User: The target is a STAS/SEC14 domain-containing protein from Methylococcaceae, possibly just one domain of it.

Target sequence: MSAKIISTTDGIVTIKITGLFTYPDQLALQNATIDLIPQQGKISVLSIYEDFQGWSKDDRWEDVSFQEKSDPYIKKMAIVGEEKWRELALMSVGAGFRGFPVAYFQTAELDKAKAWLMSE

Starting minibinder, 86 residues: EEDFFDEDLGYGFFAFFRSFFSFIQDLPDSTKQEALRAFKLFHKNIRNNRRSVRRDFIKLIEKIADDGFPEKAKKKAKKILEFLKQ

Computed backbone of the complex, before any changes:
């Protein structure tokens, strides 16, 4: 399993993605997030890429129906990873076209990402 | 740069970006890098709707739709063109 929720404190759901991110990993994260929203209300998301190898080939990445339903419950999203993944990561999450702001931070900028998520 | 959300327009573009993301996985490496560069320019300038950037992006997708690529990639390129030309 290459994707895990590693923290849910302070209204921030922190996800670590290691290696290759697969569509089944996306589904598992979606299911876990559904269970958290009733407990925490509106959440912020922090995704951390570790030894990231990109996304598996899967036609199901085109399906955004869950995101359409979950977005009202998301306040902000930050992604932390190597610079080479910035454009693909922003594409994969629809940055600029979601109901909340999305920002990408380099691996050395984890503290800046956390501060940004806590800011107004 | 603050992003403005337009619900009617935004999820159409989100679905388009996910289709494009899936699409580039089927491209040869040189074409994939060209597509990513074009996307980077398109994404940076989408709020400004710069005609030359949009036109160059459409031309790249049309090339892929018509020329020497796997049928799966051609089919996806045609869907992307349909969305962009609405």

Where does the binder sit?

Model: Its first two helices face a site that includes the target's hydrophobic W55, W61, V64, L88 and M91, acidic D59, E62 and E87, and a loop from G94 to G99. All structures and binding changes here are computational predictions, not observations.

User: True or false: mutating the binder with F5Q/L36I costs it some binding.

Model: False; predicted binding is retained. Position 5 gives up its contacts with target F97, R98 and G99, so they seem dispensable. I36 keeps target L88 and adds E87. The starting design remains the parent sequence.

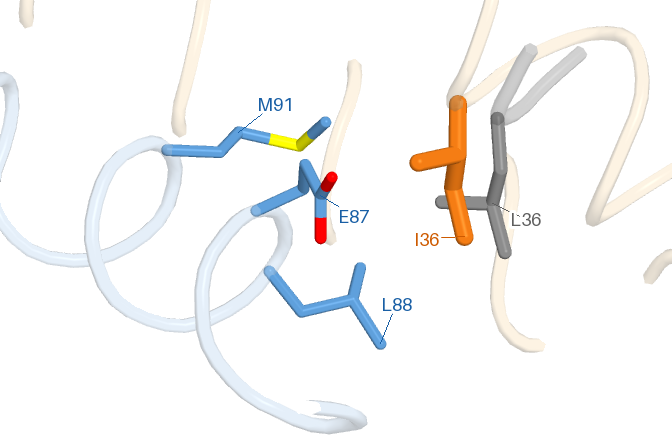
L36I near target E87, L88 and M91, with the old side chain gray, the new orange and target residues blue. Here and below, any dashes link polar atoms that lie close in one sampled model; some don't hold up in repeat predictions, and the text doesn't count them.

User: Describe how the A15L/L36D/K76R candidate binds compared with the parent sequence.

Model: About equally, in the prediction. L15 rests more fully on target V64, and R76 preserves the salt bridge to target E62. D36 trades target L88 for a spot beside the like-charged E87, so gains and losses may cancel. The parent sequence stays.

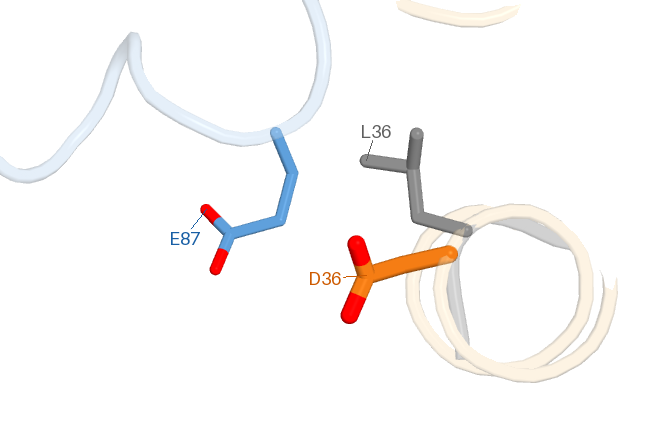
L36D beside target E87, with the old binder overlaid on the new pose.

User: Does G10Q make it bind better?

Model: Yes, predicted binding goes up. Glycine in helix 1 only grazes target F97, whereas glutamine lies against it and hydrogen-bonds to its backbone. Loops often leave backbone groups free for such a partner, which may explain the gain. G10Q joins the parent sequence.

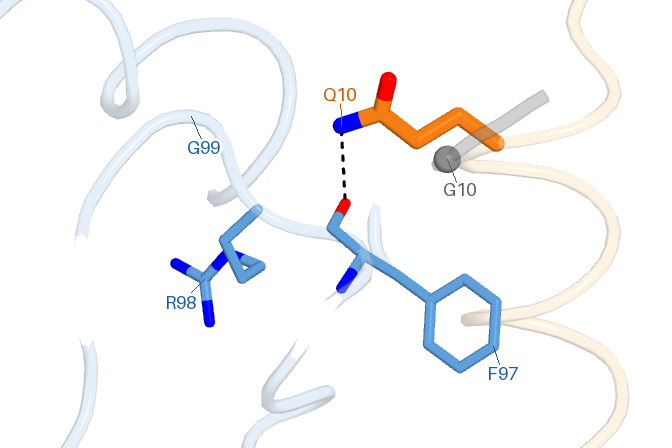
G10Q with target F97, R98 and G99.

User: Pick the word for F39M/F42H: stronger or weaker?

Model: Weaker, by prediction, with no reliable placement on the target. In the parent sequence, both helix 2 phenylalanines touch target F97, and F39 also reaches L90 and M91. A flexible methionine and a polar histidine may fill this hydrophobic patch poorly. Neither is kept.

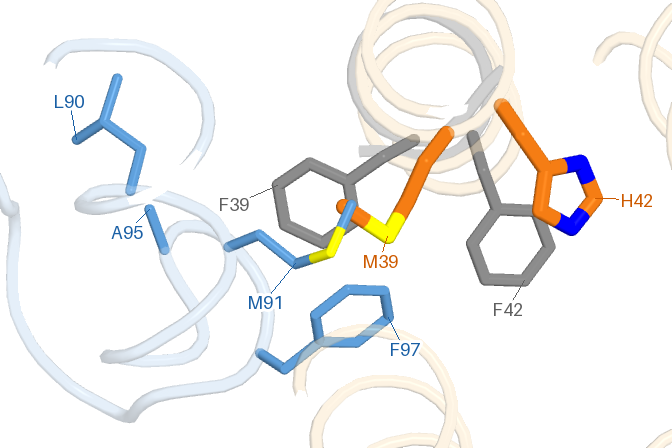
F39M/F42H overlaid on the earlier pose, near target L90, M91, A95 and F97.

User: Is the effect of Y11Q/F21A on affinity positive, negative or null?

Model: Null, as modelled. Q11 keeps target E68 but loses tyrosine's packing and hydrogen bond with D71. A21 keeps target M91 and S92 while releasing W55 and W61. The parent sequence is unchanged.

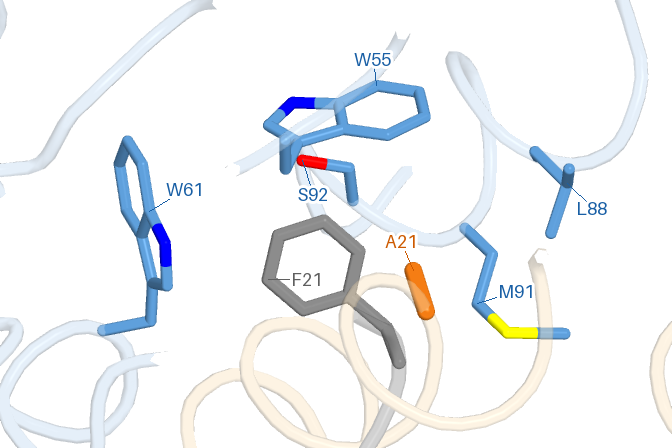
F21A among target W55, W61, M91 and S92.

User: Tell me whether F20L/F21A improves affinity.

Model: Yes, predicted affinity improves. L20 brushes target M91, where F20 has no lasting contact, and A21 again touches only M91 and S92. Binder A15 now meets target E62 and V64, as in the other F21A candidate, so a smaller side chain may let helix 1 settle differently. Credit cannot be split, and both mutations are carried forward.

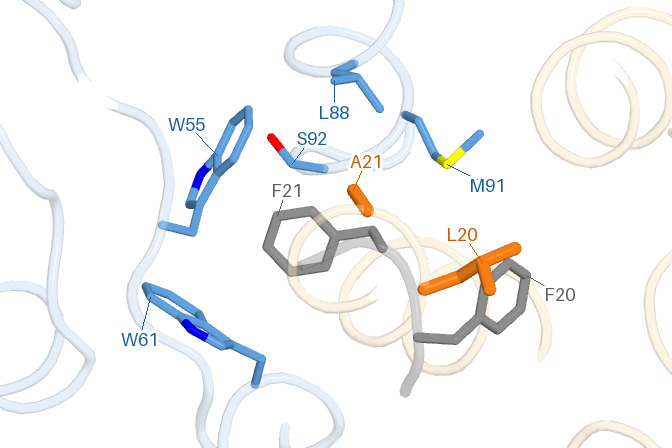
F20L/F21A near target W55, W61, M91 and S92.

User: True or false: R18S/K40H costs some binding.

Model: True, the model predicts a loss. Arginine's long side chain hydrogen-bonds to target Q67 and the backbones of W61 and D63, while serine bonds only to the W61 and S92 backbones. H40 turns a salt bridge with target E87 into a hydrogen bond. Either change could matter, and the pair is dropped.

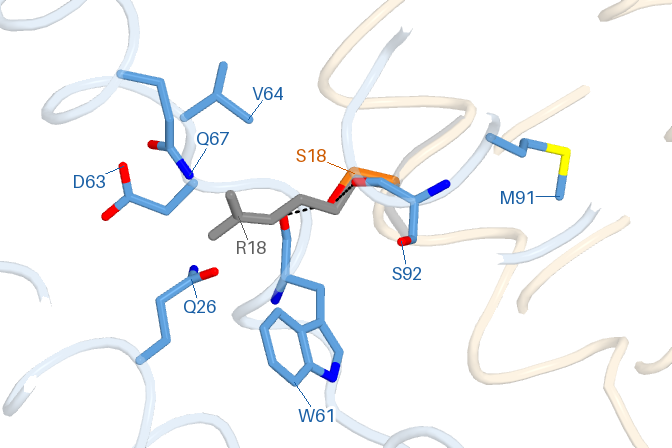
R18S near target W61, D63, Q67 and S92.

User: How does F14M/L36I compare with the parent sequence?

Model: It is predicted to bind more weakly. The F14 ring spans target V64, Q67, V93, G94 and R98, and the slimmer methionine misses V93 and G94. I36 keeps target E87 and exchanges M91 for L88. The parent sequence stands.

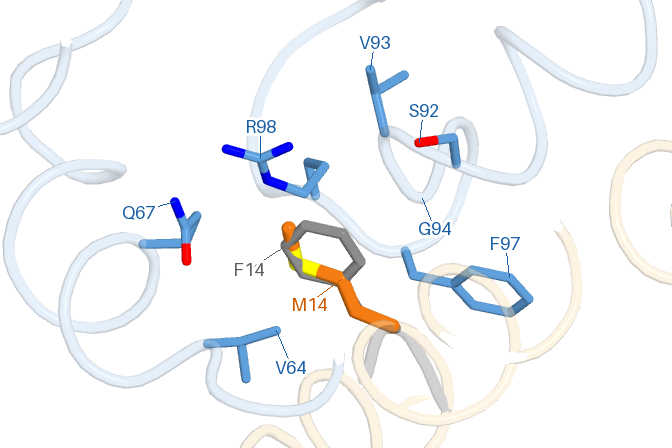
F14M among target V64, Q67, V93, G94 and R98.

User: Does F14V/A21F bind better?

Model: No, predicted binding is far worse. Short V14 loses target Q67, V93 and R98, though it picks up F97. F21 regains target W55 and W61, yet binder R18 loses its bond to Q67. Shrinking one side chain while enlarging the other may unseat helix 1. Both are discarded.

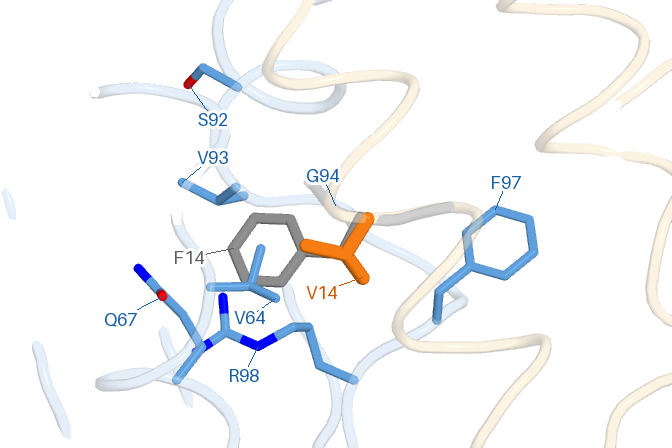
F14V near target V64, Q67, G94, F97 and R98.

User: Stronger or weaker for F42I/I46Y?

Model: Stronger, as computed. I42 maintains a hydrophobic contact with target F97. I46 has no consistent partner, but the longer tyrosine reaches F97 and hydrogen-bonds to the target's G96 backbone. Its ring and hydroxyl plausibly suit this loop, although neither mutation is tested alone. Both enter the parent sequence.

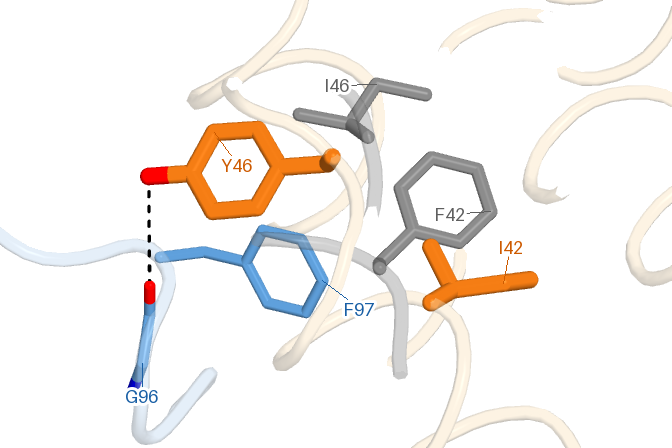
F42I/I46Y by target G96 and F97, with the old binder overlaid on the new pose.

User: Is S19L/S22A/K40H positive, negative or null?

Model: Positive, in the prediction. L19 extends serine's contact with target E62 to D59, and A22 settles against target W61, which serine only skims. Nonpolar side chains may cover this surface better. H40 again replaces the salt bridge to target E87 with a hydrogen bond, so that bridge appears optional. All three are kept.

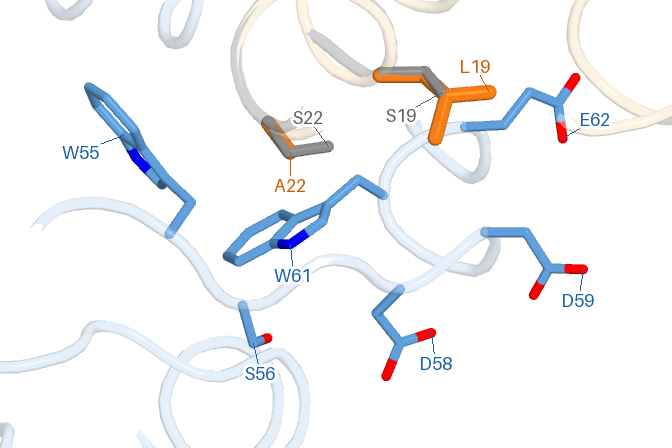
S19L/S22A near target D59, W61 and E62.

User: Tell me whether R18S/H43Q improves affinity.

Model: No, predicted affinity is steady. S18 again gives up target D63 and Q67. Q43 retains histidine's contacts with target G96 and F97 and adds a hydrogen bond to the A95 backbone, possibly compensating. Arginine is therefore not essential in every setting, but the parent sequence stays.

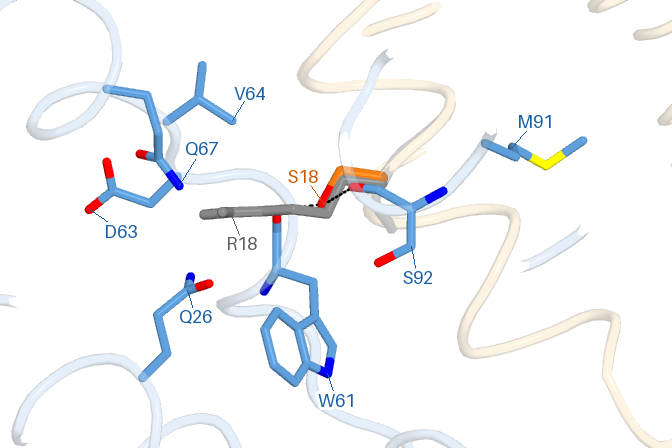
R18S near target W61, D63, Q67 and S92.

User: True or false: F14M/A15S/L36I costs some binding.

Model: False; modelled binding holds. M14 again misses target V93 and G94, while I36 matches leucine's contacts with target E87 and M91. S15 keeps target V64 and hydrogen-bonds to the E62 backbone, which might offset the missing ring. None is adopted.

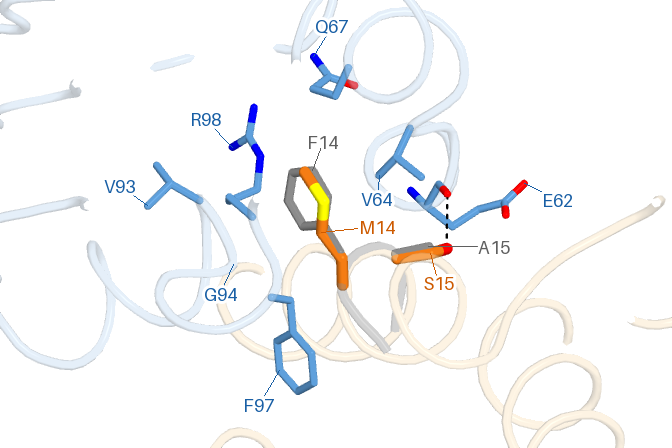
F14M/A15S near target E62, V64, Q67 and R98.

User: Describe how A15S/L36I/P70S compares.

Model: It is expected to bind far more weakly. S15 and I36 make the same contacts as in the previous candidate, and S70 hydrogen-bonds to target D59, which proline simply leans on. The contacts do not explain so large a drop. Losing proline may loosen that binder loop, but position 14 also differs between these candidates. The parent sequence remains.

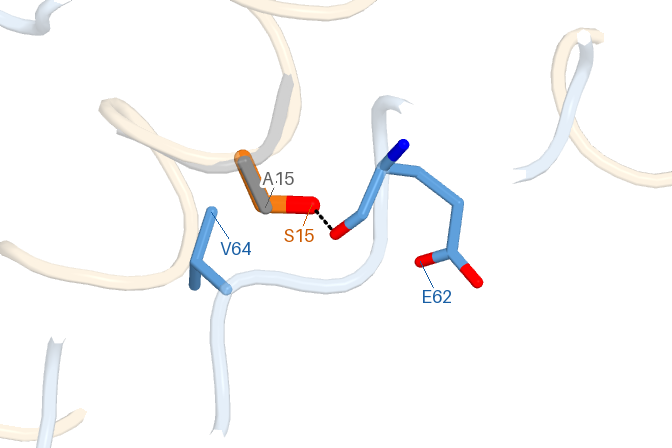
A15S beside target E62 and V64.

User: Does F14M/S30K bind better?

Model: No, it is predicted to bind much worse. M14 retains only target V64 and R98, and helix 2 position 30 has no stable target contact before or after. Binder A21 and I24 also lose target M91, suggesting that helix 1 shifts, though the cause is uncertain. Neither mutation is kept.

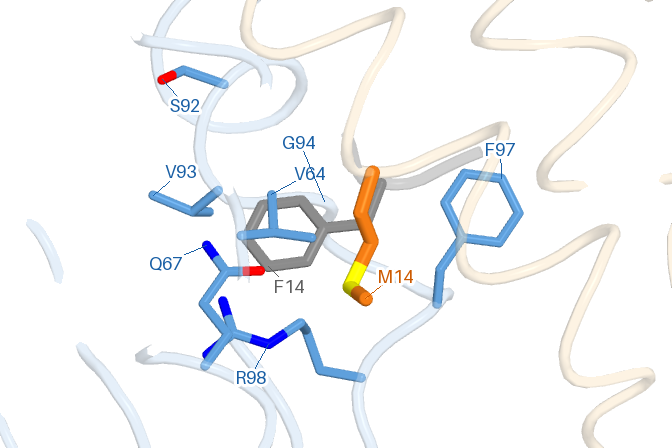
F14M among target V64, Q67, V93, G94 and R98.

User: Stronger or weaker for E2P?

Model: Neither; the predictions are about equal. Position 2 sits in the binder's N-terminal loop, where neither residue engages the target. The parent sequence keeps glutamate.

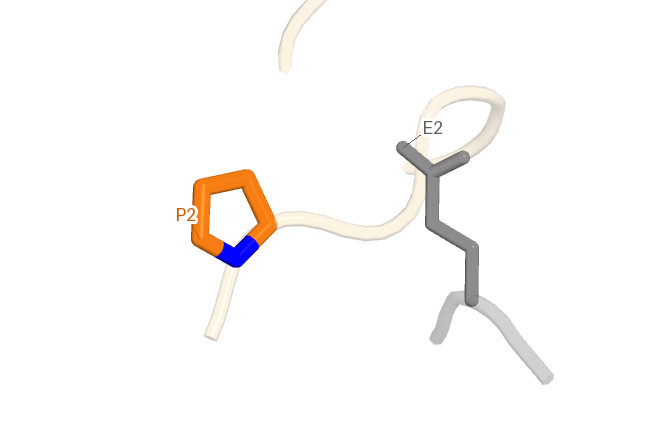
E2P with the old binder overlaid on the new pose and no target residue close enough to draw.

User: Is A15G positive, negative or null?

Model: Null, as computed. Alanine's methyl group rests on target E62 and V64, whereas glycine only skims them and W61. That methyl seems to contribute little, and alanine stays.

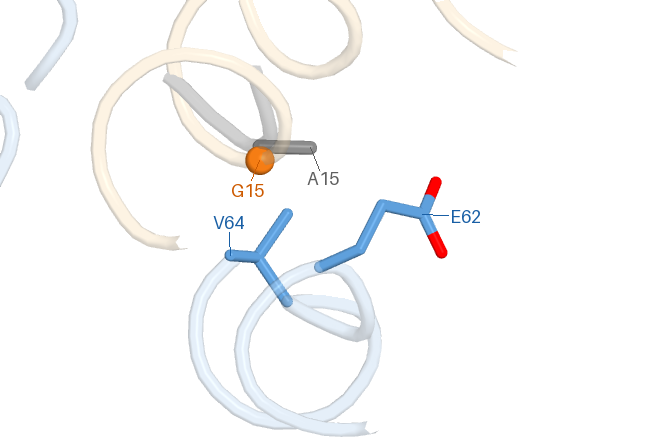
A15G beside target E62 and V64.

User: Tell me whether A21G/F23K/I24Q improves affinity.

Model: No, predicted affinity drops sharply, and the model cannot place this candidate with confidence. In the parent sequence, A21 touches target M91 and S92, F23 touches K57 and D58, and I24 touches L88 and M91. The mutations strip nonpolar surface from helix 1, and glycine may destabilize it, but their effects cannot be separated. All are rejected.

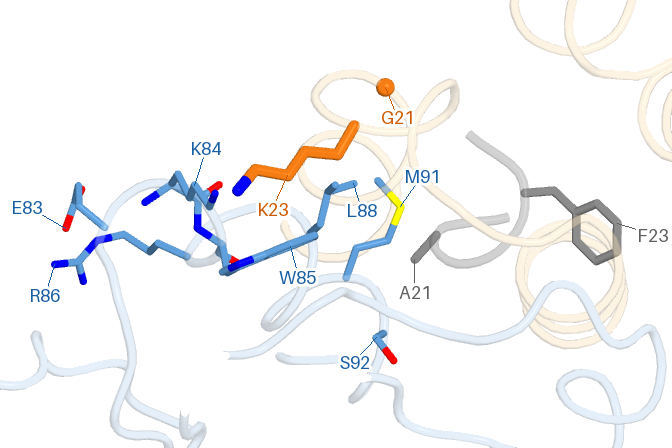
A21G/F23K overlaid on the earlier pose, near target W85, L88, M91 and S92.

User: Which design is best overall?

Model: The one carrying G10Q/S19L/F20L/F21A/S22A/K40H/F42I/I46Y. It is predicted to bind far better than the start, with a confidently modelled interface.

Its sequence: EEDFFDEDLQYGFFAFFRLLAAFIQDLPDSTKQEALRAFHLIHKNYRNNRRSVRRDFIKLIEKIADDGFPEKAKKKAKKILEFLKQ

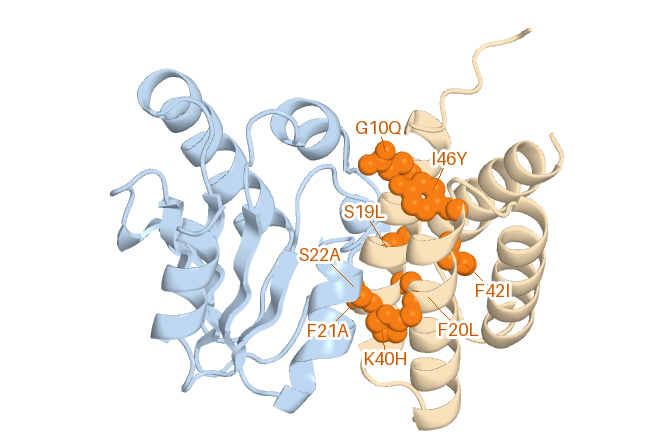
The final complex, with the target pale blue, the binder pale orange and changed side chains as orange spheres.

User: What does this target want from a binder?

Model: The predictions favor surrounding target F97 with binder F13, F17, F39, I42, H43 and Y46, plus a glutamine at 10 that bonds to its backbone. Along helix 1, they favor an aromatic ring at 14 between target V64 and V93, leucine at 19 and 20, alanine at 21 and 22, and hydrophobic side chains at 23 and 24. Binder R18 supplies hydrogen bonds around target W61, D63 and Q67, though it is sometimes replaceable. Positions 2, 5 and 15 look more tolerant.

The predictions argue against shrinking binder F14, changing F39 and F42 together to methionine and histidine, stripping nonpolar surface from positions 21 to 24, and possibly replacing P70. These warnings rest on combined mutations, so they do not establish any single residue as the cause.